Designing a minibinder against a DUF4442 domain-containing protein

The chemical problem at this site was how to cover an oily surface that has positive charges scattered among its nonpolar groups. The target, a DUF4442 domain-containing protein from Gammaproteobacteria, presented helices bearing aromatic and aliphatic side chains alongside lysine and arginine. Burying nonpolar groups releases water and is generally favorable, whereas burying a charge without a partner is costly.

Target sequence: MEYQSSKSAVLQLWKKFGGSAFGRWAVSKIVAFKAPYFRSIKPCFTQISPGRVEVSLKKRWSVTNHIGTVHAIAMCNAAELAGGVCLDVSLDRRFRWIPVGMEVKYLKMAKTNLKAVCEYPDFASIEAGDVVMPVGVFDTNGEEVFHADITMRVSQRPTAK

Starting binder, 88 residues: FSEEELRRFLREVRRQARRLRRRRGGRGPDPDRFAEMLEAMIRVLAEDPDNRIDFELDPRTNTVRIRVERYRDGRVVDVLEIEMNLAN

Here is the predicted structure of the unmutated complex.
Amino acid sequence: MEYQSSKSAVLQLWKKFGGSAFGRWAVSKIVAFKAPYFRSIKPCFTQISPGRVEVSLKKRWSVTNHIGTVHAIAMCNAAELAGGVCLDVSLDRRFRWIPVGMEVKYLKMAKTNLKAVCEYPDFASIEAGDVVMPVGVFDTNGEEVFHADITMRVSQRPTAK
Amino acid sequence: FSEEELRRFLREVRRQARRLRRRRGGRGPDPDRFAEMLEAMIRVLAEDPDNRIDFELDPRTNTVRIRVERYRDGRVVDVLEIEMNLAN
């Protein structure tokens, strides 16, 4: 059996198709199909690259609380998606990972459409162990309304068997 | 799907996209790049063995459809449909 490259399939799709609105929609649909719970926020990726992922979250009735702001749990959903995809496309394919904790801060009322941004510029230095993926959620004024630090446990994949 | 089914589908898409591009004076997406996009999407979706993938080209409407059914315990539990028009 010939060994195949371990490059992230999501990143490969994004490189080919992320330049158009339709391509971004299609990739977002594929990711949400692979991970169905994230579909509840109808996410749209606006950037997927090693070390940086952006997810758009539109404010709509189904993601709001009873006072009309975006629900805290919808923001957690968007943050985990952004952080998870960011690590997935950044991490050497020798490694696997699982989320093991999330610490969140609610900074401002979320009254607009939002963007979840995960940046990890030092991703090439990631080794086995716990890695914290920071995700900021920003409103249309550019202000951070929510912040998550997601702890991911990185381990080396078992050898093929 | 079989590799032969996929190759046949992609050949049909390339052929139809070339026809449309000629009728529009060379404007429109590169047929080979478009077929590469479809293949990449289908192969990513096919990585999960519980996905059943159907793809077709309707030449009357110039529409490509990709339908994915996810199975669990012999039942369809989720469906993804992607529709693309070659004329756009």
């Amino acid at each position: 059996m010939e060994y195949q490259s371990s490059k992230s399939a999501v990143l490969q799709l994004w490189k080919k198709f992320g330049g158009s609105a339709f391509g971004r929609w299609a990739v977002s649909k594929i990711v949400a199909f692979k991970a169905p719970y994230f579909r509840s926020i109808k996410p749209c990726f606006t950037q997927i690259s090693p070390g940086r992922v952006e997810v758009s979250l539109k404010k709509r009735w189904s993601v709001t609380n009873h006072i009309g702001t975006v629900h805290a749990i919808a923001m957690c959903n968007a943050a985990e998606l952004a952080g998870g995809v960011c690590l997935d496309v950044s991490l050497d394919r020798r490694f696997r990972w699982i989320p093991v904790g999330m610490e969140v801060k609610y900074l401002k009322m979320a009254k607009t459409n939002l963007k979840a941004v995960c940046e990890y510029p030092d991703f090439a230095s990631i080794e086995a162990g716990d890695v914290v993926m920071p995700v900021g959620v920003f409103d249309t004024n550019g202000e951070e309304v929510f912040h998550a630090d997601i702890t991911m446990r990185v381990s080396q994949r078992p050898t093929a068997k | 799907f079989s590799e032969e089914e996929l190759r046949r589908f992609l050949r049909e898409v390339r052929r139809q996209a070339r026809r449309l591009r000629r009728r529009r004076g060379g404007r429109g997406p590169d047929p080979d790049r478009f077929a590469e996009m479809l293949e990449a999407m289908i192969r990513v979706l096919a990585e999960d063995p519980d996905n059943r993938i159907d793809f077709e080209l309707d030449p009357r409407t110039n529409t490509v459809r990709i339908r994915v059914e996810r199975y669990r315990d012999g039942r369809v539990v989720d469906v993804l449909e992607i529709e693309m028009n070659l004329a756009n």

The binder faced the site with its second helix and its second and third strands. Each candidate was made from the best design so far, called the baseline, and compared with it. All structures and binding effects described here were computed, and none was measured.

1. The first candidate changed binder Gln16 to His and Met84 to Arg. Gln16, in the first helix, had no lasting contact with the target, while Met84, on the third strand, lay against target Phe22. The modelled interface was plausibly more stable, and this candidate became the baseline. His16 stayed clear of the target, Arg84 kept the contact with Phe22, and binder Ile82 now reached that ring too. Arginine can lay its long chain and flat, charged tip against an aromatic face, which may have helped, although the two changes were not tested separately.

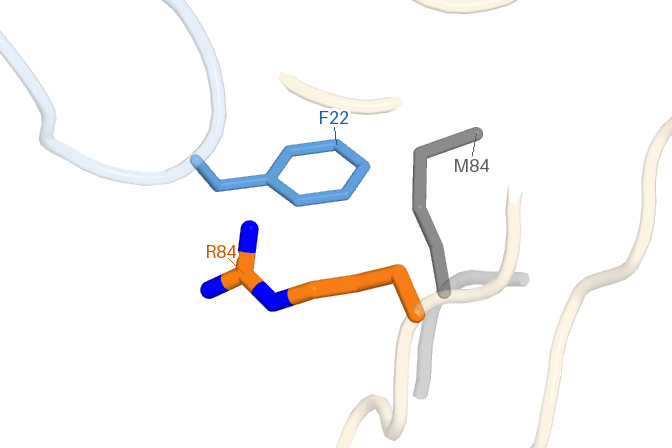
Met84 to Arg beside target Phe22, with the old side chain gray, the new one orange and target residues blue, as in all the close-ups. Here and below, any dashes link polar atoms that lie close in one sampled model; only those that persist from model to model count as bonds in the text.

2. Two methionines of the binder's second helix were replaced, Met37 by Phe and Met41 by Val. Met37 had touched target Phe17 and Phe22, and Met41 had touched target Ala26 and Ile30. The pair yielded a predicted binder equivalent to the baseline, which was retained. Phe37 kept both aromatic partners and added Ala26, while the shorter Val41 reached only Ile30. Binder Leu45 lost Ile30, and binder Ile82 lost Phe22. Added bulk at one position may have offset lost bulk at the other.

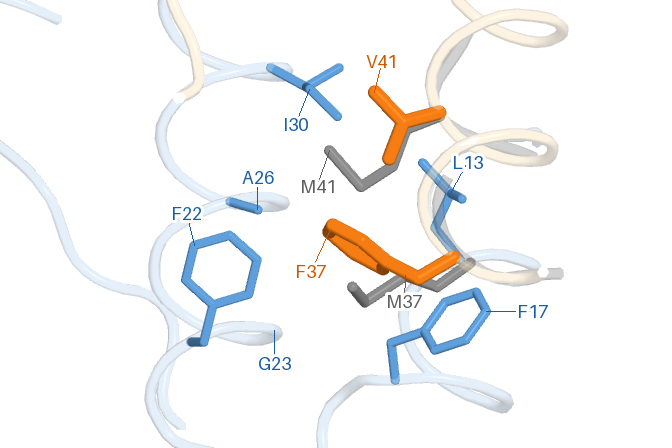
Met37 to Phe and Met41 to Val, with target Leu13, Phe17, Phe22, Gly23, Ala26 and Ile30.

3. Next came Glu36 to Tyr and Leu80 to His. Binder Glu36, in the second helix, had only grazed target Phe17, whereas Leu80, on the third strand, rested on target Phe33. Predicted affinity worsened greatly, and the baseline stood. The candidate had no reliable placement on the target, so new contacts could not be read. A polar imidazole is a poor substitute for leucine in a nonpolar contact, making His80 the likelier cause, though Tyr36 could have contributed.

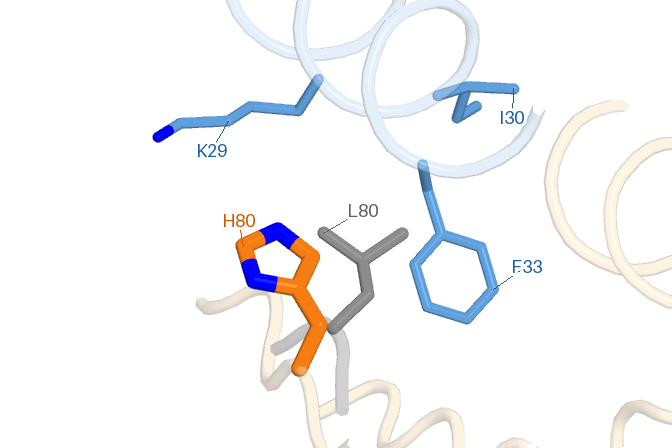
Leu80 to His near target Lys29, Ile30 and Phe33, with the variant superimposed on the earlier design's pose.

4. This candidate combined Met41 to Ala with Arg84 to Glu. In the baseline, Met41 covered target Ala26 and Ile30, and Arg84 lay against target Phe22. The interface was predicted to be far less stable, and both changes were dropped. No dependable binding arrangement emerged. Alanine probably left a gap that even valine had partly filled, and a carboxylate is poorly suited to the electron-rich face of an aromatic ring. Either change might have accounted for the loss.

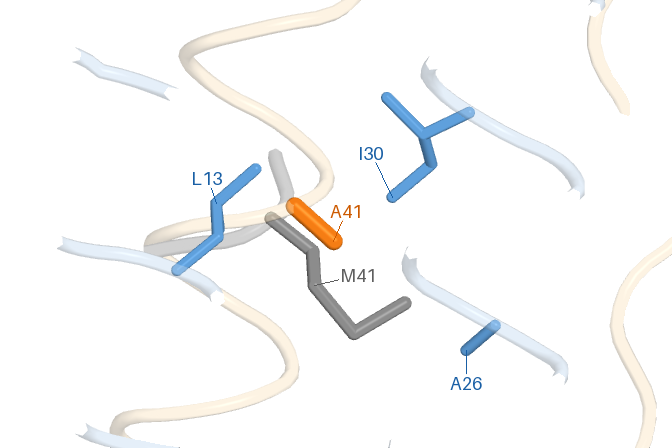
Met41 to Ala, with target Leu13, Ala26 and Ile30.

5. Binder Leu45 was changed to Ala, and Arg84 to Asn. Leu45, in the second helix, had bridged target Ile30 and Phe33, while Arg84 met target Phe22. Together the changes yielded a much looser predicted binder and were not kept. The position of the binder on the target became uncertain. Both replacements shortened a contacting side chain, so nonpolar coverage was probably lost at two separate places.

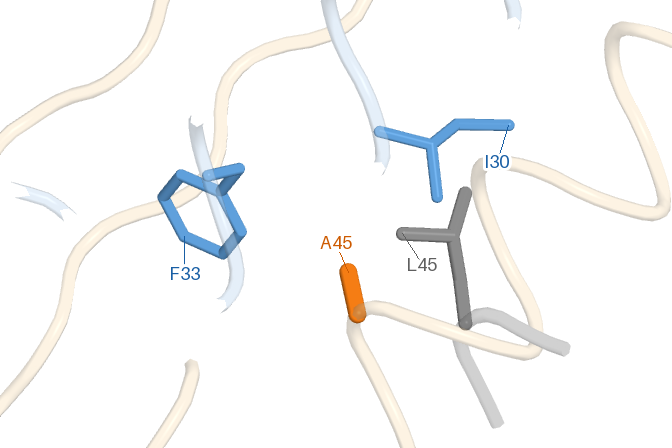
Leu45 to Ala, with target Ile30 and Phe33.

6. The changes here were Ala40 to Val in the second helix and Val68 to Ile on the second strand. Ala40 had sat against target Phe17, and Val68 against target Phe33. Computed affinity fell sharply, leaving the baseline in place. The model gave no trustworthy complex. Although both changes preserved nonpolar character, each added volume where the surfaces already met, so crowding was a plausible cause. Valine, branched close to the backbone, also favors a helix less than alanine does.

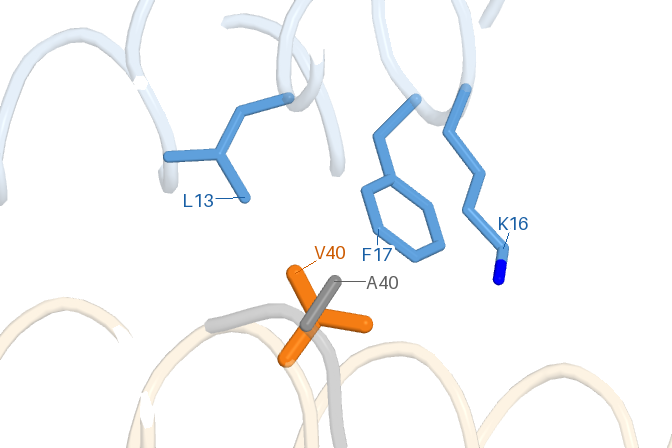
Ala40 to Val, with target Leu13, Lys16 and Phe17.

7. Binder Arg70 became Gly, and Val79 became Tyr. From the second strand, Arg70 had both leaned on target Phe33 and hydrogen-bonded to its backbone, while Val79, on the third strand, only brushed that residue. The modelled interface was much less stable, and the candidate was set aside. Gly70 and Tyr79 each made only glancing contact with Phe33. Removing the arginine side chain took away a hydrogen bond and a packing surface at once, and the tyrosine replaced neither, which probably explained much of the decline.

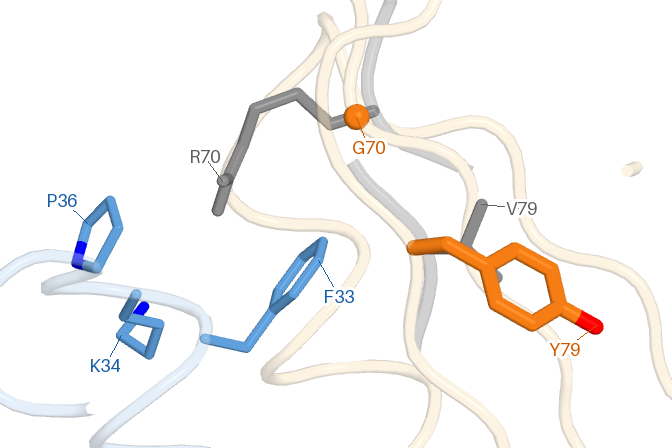
Arg70 to Gly and Val79 to Tyr, with target Phe33, Lys34 and Pro36.

8. Two third-strand positions received arginine, through Leu80 to Arg and Glu83 to Arg. Leu80 had rested on target Phe33, and Glu83 had only skimmed target Phe22. The result was a far looser predicted binder, so the baseline was unchanged. No convincing docked structure was obtained. Arg80 would have put a charge into a nonpolar contact near target Lys29 and Arg39, and the pair made the binder more positive opposite an already positive site. Both repulsion and the cost of shedding water could have mattered.

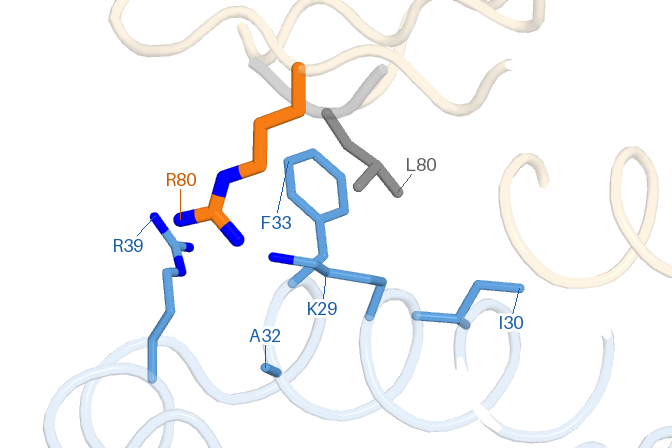
Leu80 to Arg near target Lys29, Ile30, Ala32, Phe33 and Arg39, with the variant overlaid on the earlier design's pose.

9. A single change, Arg7 to Gln, was made in the binder's first helix, where the arginine had no persistent target contact. Predicted affinity was roughly maintained, and the baseline kept its arginine. Gln7 made no steady contact either. Exchanging polar residues away from the interface apparently mattered little, even though a charge was removed.

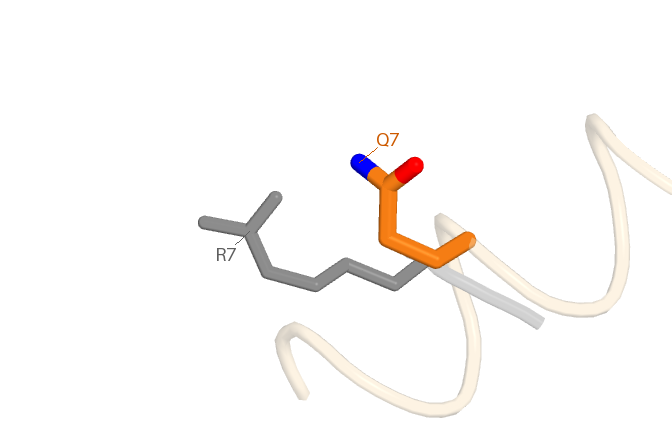
Arg7 to Gln, with no target residue near enough to be drawn.

10. Glu36 to Lys reversed a charge in the binder's second helix, at a position that only grazed target Phe17. The modelled interface was plausibly as stable as before, and the change was not adopted. Lys36 grazed the same ring. In this baseline, the position seemed peripheral enough to accept either charge.

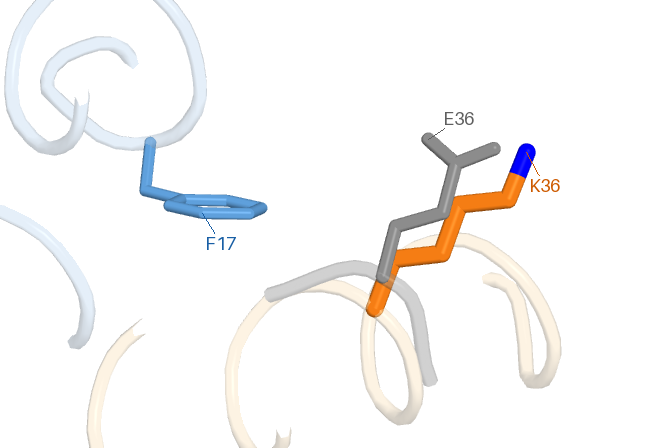
Glu36 to Lys, with target Phe17.

11. This candidate carried Met41 to Phe and Glu56 to Ser. Met41 had touched target Ala26 and Ile30, while Glu56, on the first strand, had no regular target contact. The pair yielded a tighter predicted binder, which became the baseline. Phe41 kept both partners and extended to target Leu13, whereas Ser56 remained out of contact. Binder Glu36 also formed a salt bridge with target Lys16, and binder Leu80 gained target Ile30. The larger ring probably filled the nonpolar space more completely, although a contribution from Ser56 could not be excluded.

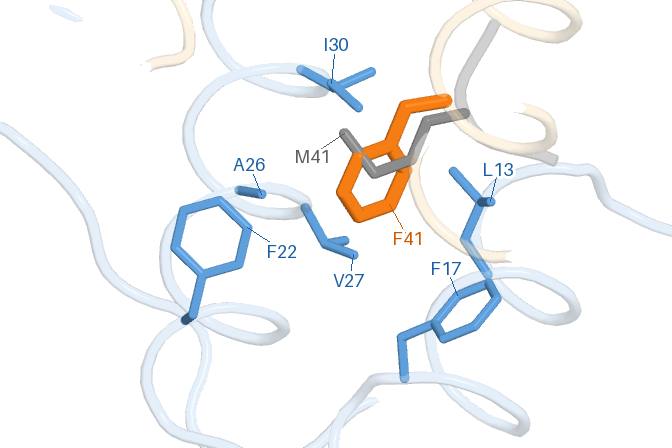
Met41 to Phe, with target Leu13, Phe17, Phe22, Ala26, Val27 and Ile30.

12. Arg70 to Glu was paired with Leu80 to Phe. Arg70 had supplied its packing and backbone hydrogen bond at target Phe33, and Leu80 by now touched target Lys29, Ile30 and Phe33. Expected affinity worsened severely, and neither change was carried forward. The binder could not be placed with any certainty. Glutamate cannot donate the hydrogen bond that arginine did, and a rigid ring may not have fitted the space occupied by leucine.

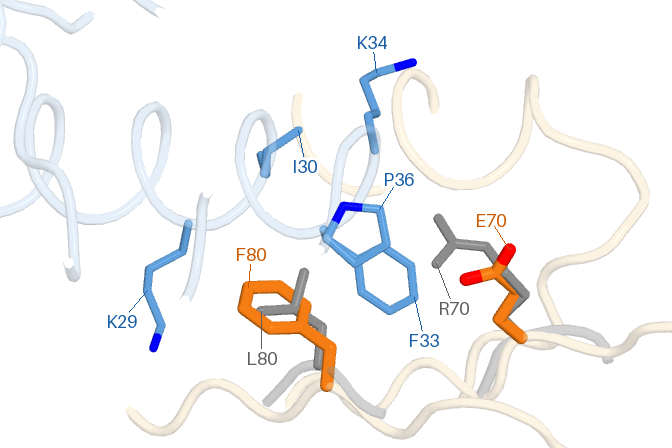
Leu80 to Phe and Arg70 to Glu near target Lys29, Ile30, Phe33, Lys34 and Pro36, with the variant placed on the earlier design's pose.

13. Binder Pro29 was changed to Ile, and Met37 to Gln. Pro29 lay in a loop without steady target contact, while Met37 touched target Phe17 and Phe22. The predicted interface was far less stable, and the baseline was retained. No well-defined complex resulted. Glutamine resembles methionine in length but ends in a polar amide, which probably suited these rings less well than methionine or phenylalanine had. Losing the proline could also have loosened the loop.

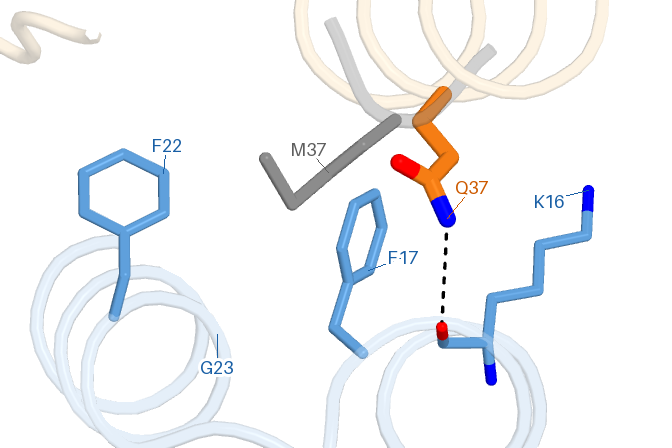
Met37 to Gln, with target Lys16, Phe17, Phe22 and Gly23.

14. The changes were Arg70 to Ile and Ile82 to Phe. Arg70 had engaged the side chain and backbone of target Phe33, and Ile82, on the third strand, had contacted target Phe22, Trp25 and Ile30. They yielded a looser predicted binder and were discarded. The binder shifted on the target, with Ile70 scarcely reaching Phe33 and Phe82 meeting Trp25 and Lys29. Binder Arg33, Met37 and Leu38 gained contacts with target Phe17, Ala26 and Phe22, respectively, but binder Phe41 lost Leu13 and Ala26, and binder Val44 lost Ala9. The new contacts apparently did not make up for the lost packing and hydrogen bond.

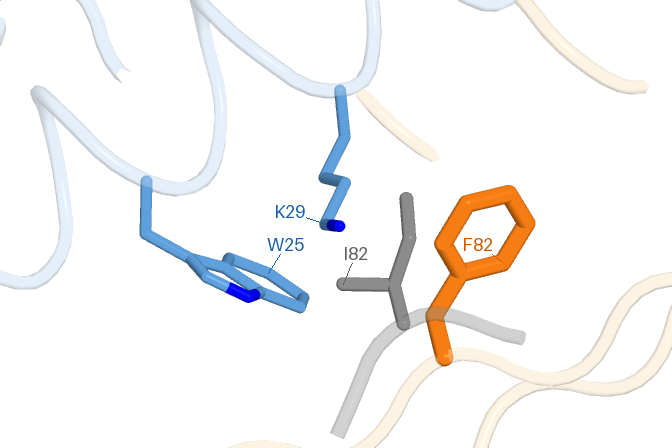
Ile82 to Phe near target Trp25 and Lys29, with the old binder superimposed on the new pose.

15. Val64 to Ala shortened a side chain on the binder's second strand that had no sustained target contact. Predicted affinity improved, and this candidate became the baseline. Ala64 did not settle against the target either, so the contacts did not explain the gain. An adjustment within the binder's own fold was one possibility.

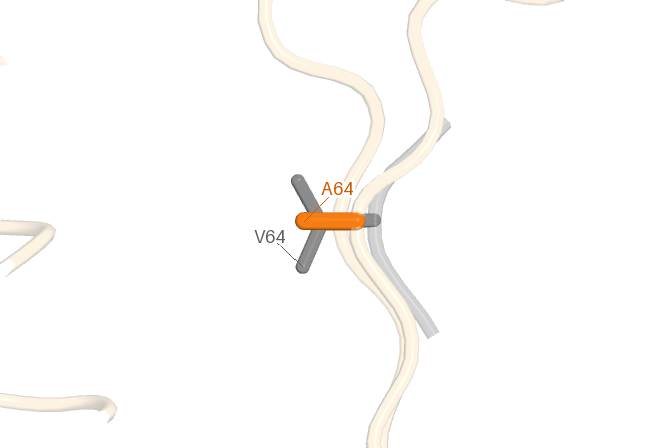
Val64 to Ala, with no target residue close enough to be shown.

That last candidate was the best design overall. It carried Gln16 to His, Met41 to Phe, Glu56 to Ser, Val64 to Ala and Met84 to Arg. Its modelled interface was well defined, and it was predicted to be far better than the starting binder.

Final binder: FSEEELRRFLREVRRHARRLRRRRGGRGPDPDRFAEMLEAFIRVLAEDPDNRIDFSLDPRTNTARIRVERYRDGRVVDVLEIERNLAN

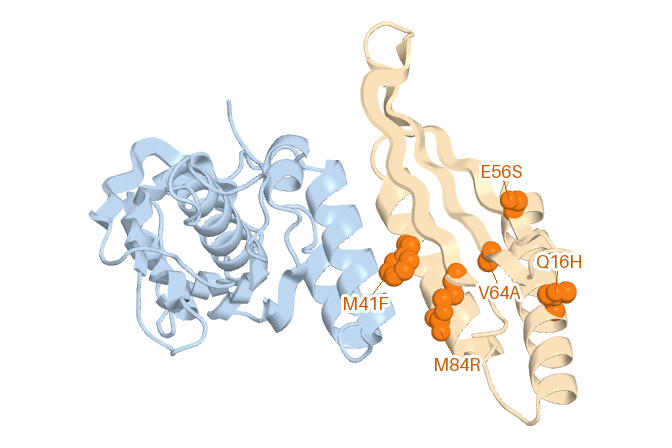
The final complex, with the target pale blue, the binder pale orange and the side chains that differ from the start shown as orange spheres.

The predictions favored a closely fitted nonpolar surface on the binder's second helix. This meant methionine or possibly phenylalanine at 37 against target Phe17 and Phe22, a small alanine at 40 beside Phe17, and a large phenylalanine at 41 across Leu13, Ala26 and Ile30. Binder Val44 covered target Ala9 and Leu13, and binder Leu45 covered Ile30 and Phe33. On the strands, the predictions favored aliphatic Val68 and Leu80 around target Phe33, Ile82 among target Phe22, Trp25 and Ile30, and a long side chain such as Arg84 against Phe22.

Polar contacts completed the modelled interface. Binder Arg70 hydrogen-bonded to the backbone of target Phe33, and every candidate that replaced it fared worse. Binder Arg33 bonded to the backbone of target Lys16, and binder Asp78 paired with target Arg39, though neither was varied.

The predictions argued against replacing Arg70, putting polar or aromatic groups at 80 or a polar group at 37, cutting 41 or 45 down to alanine, using short polar or acidic residues at 84, and enlarging 40, 68 or 82. Because these warnings came from paired changes, each remained an inference about the individual position.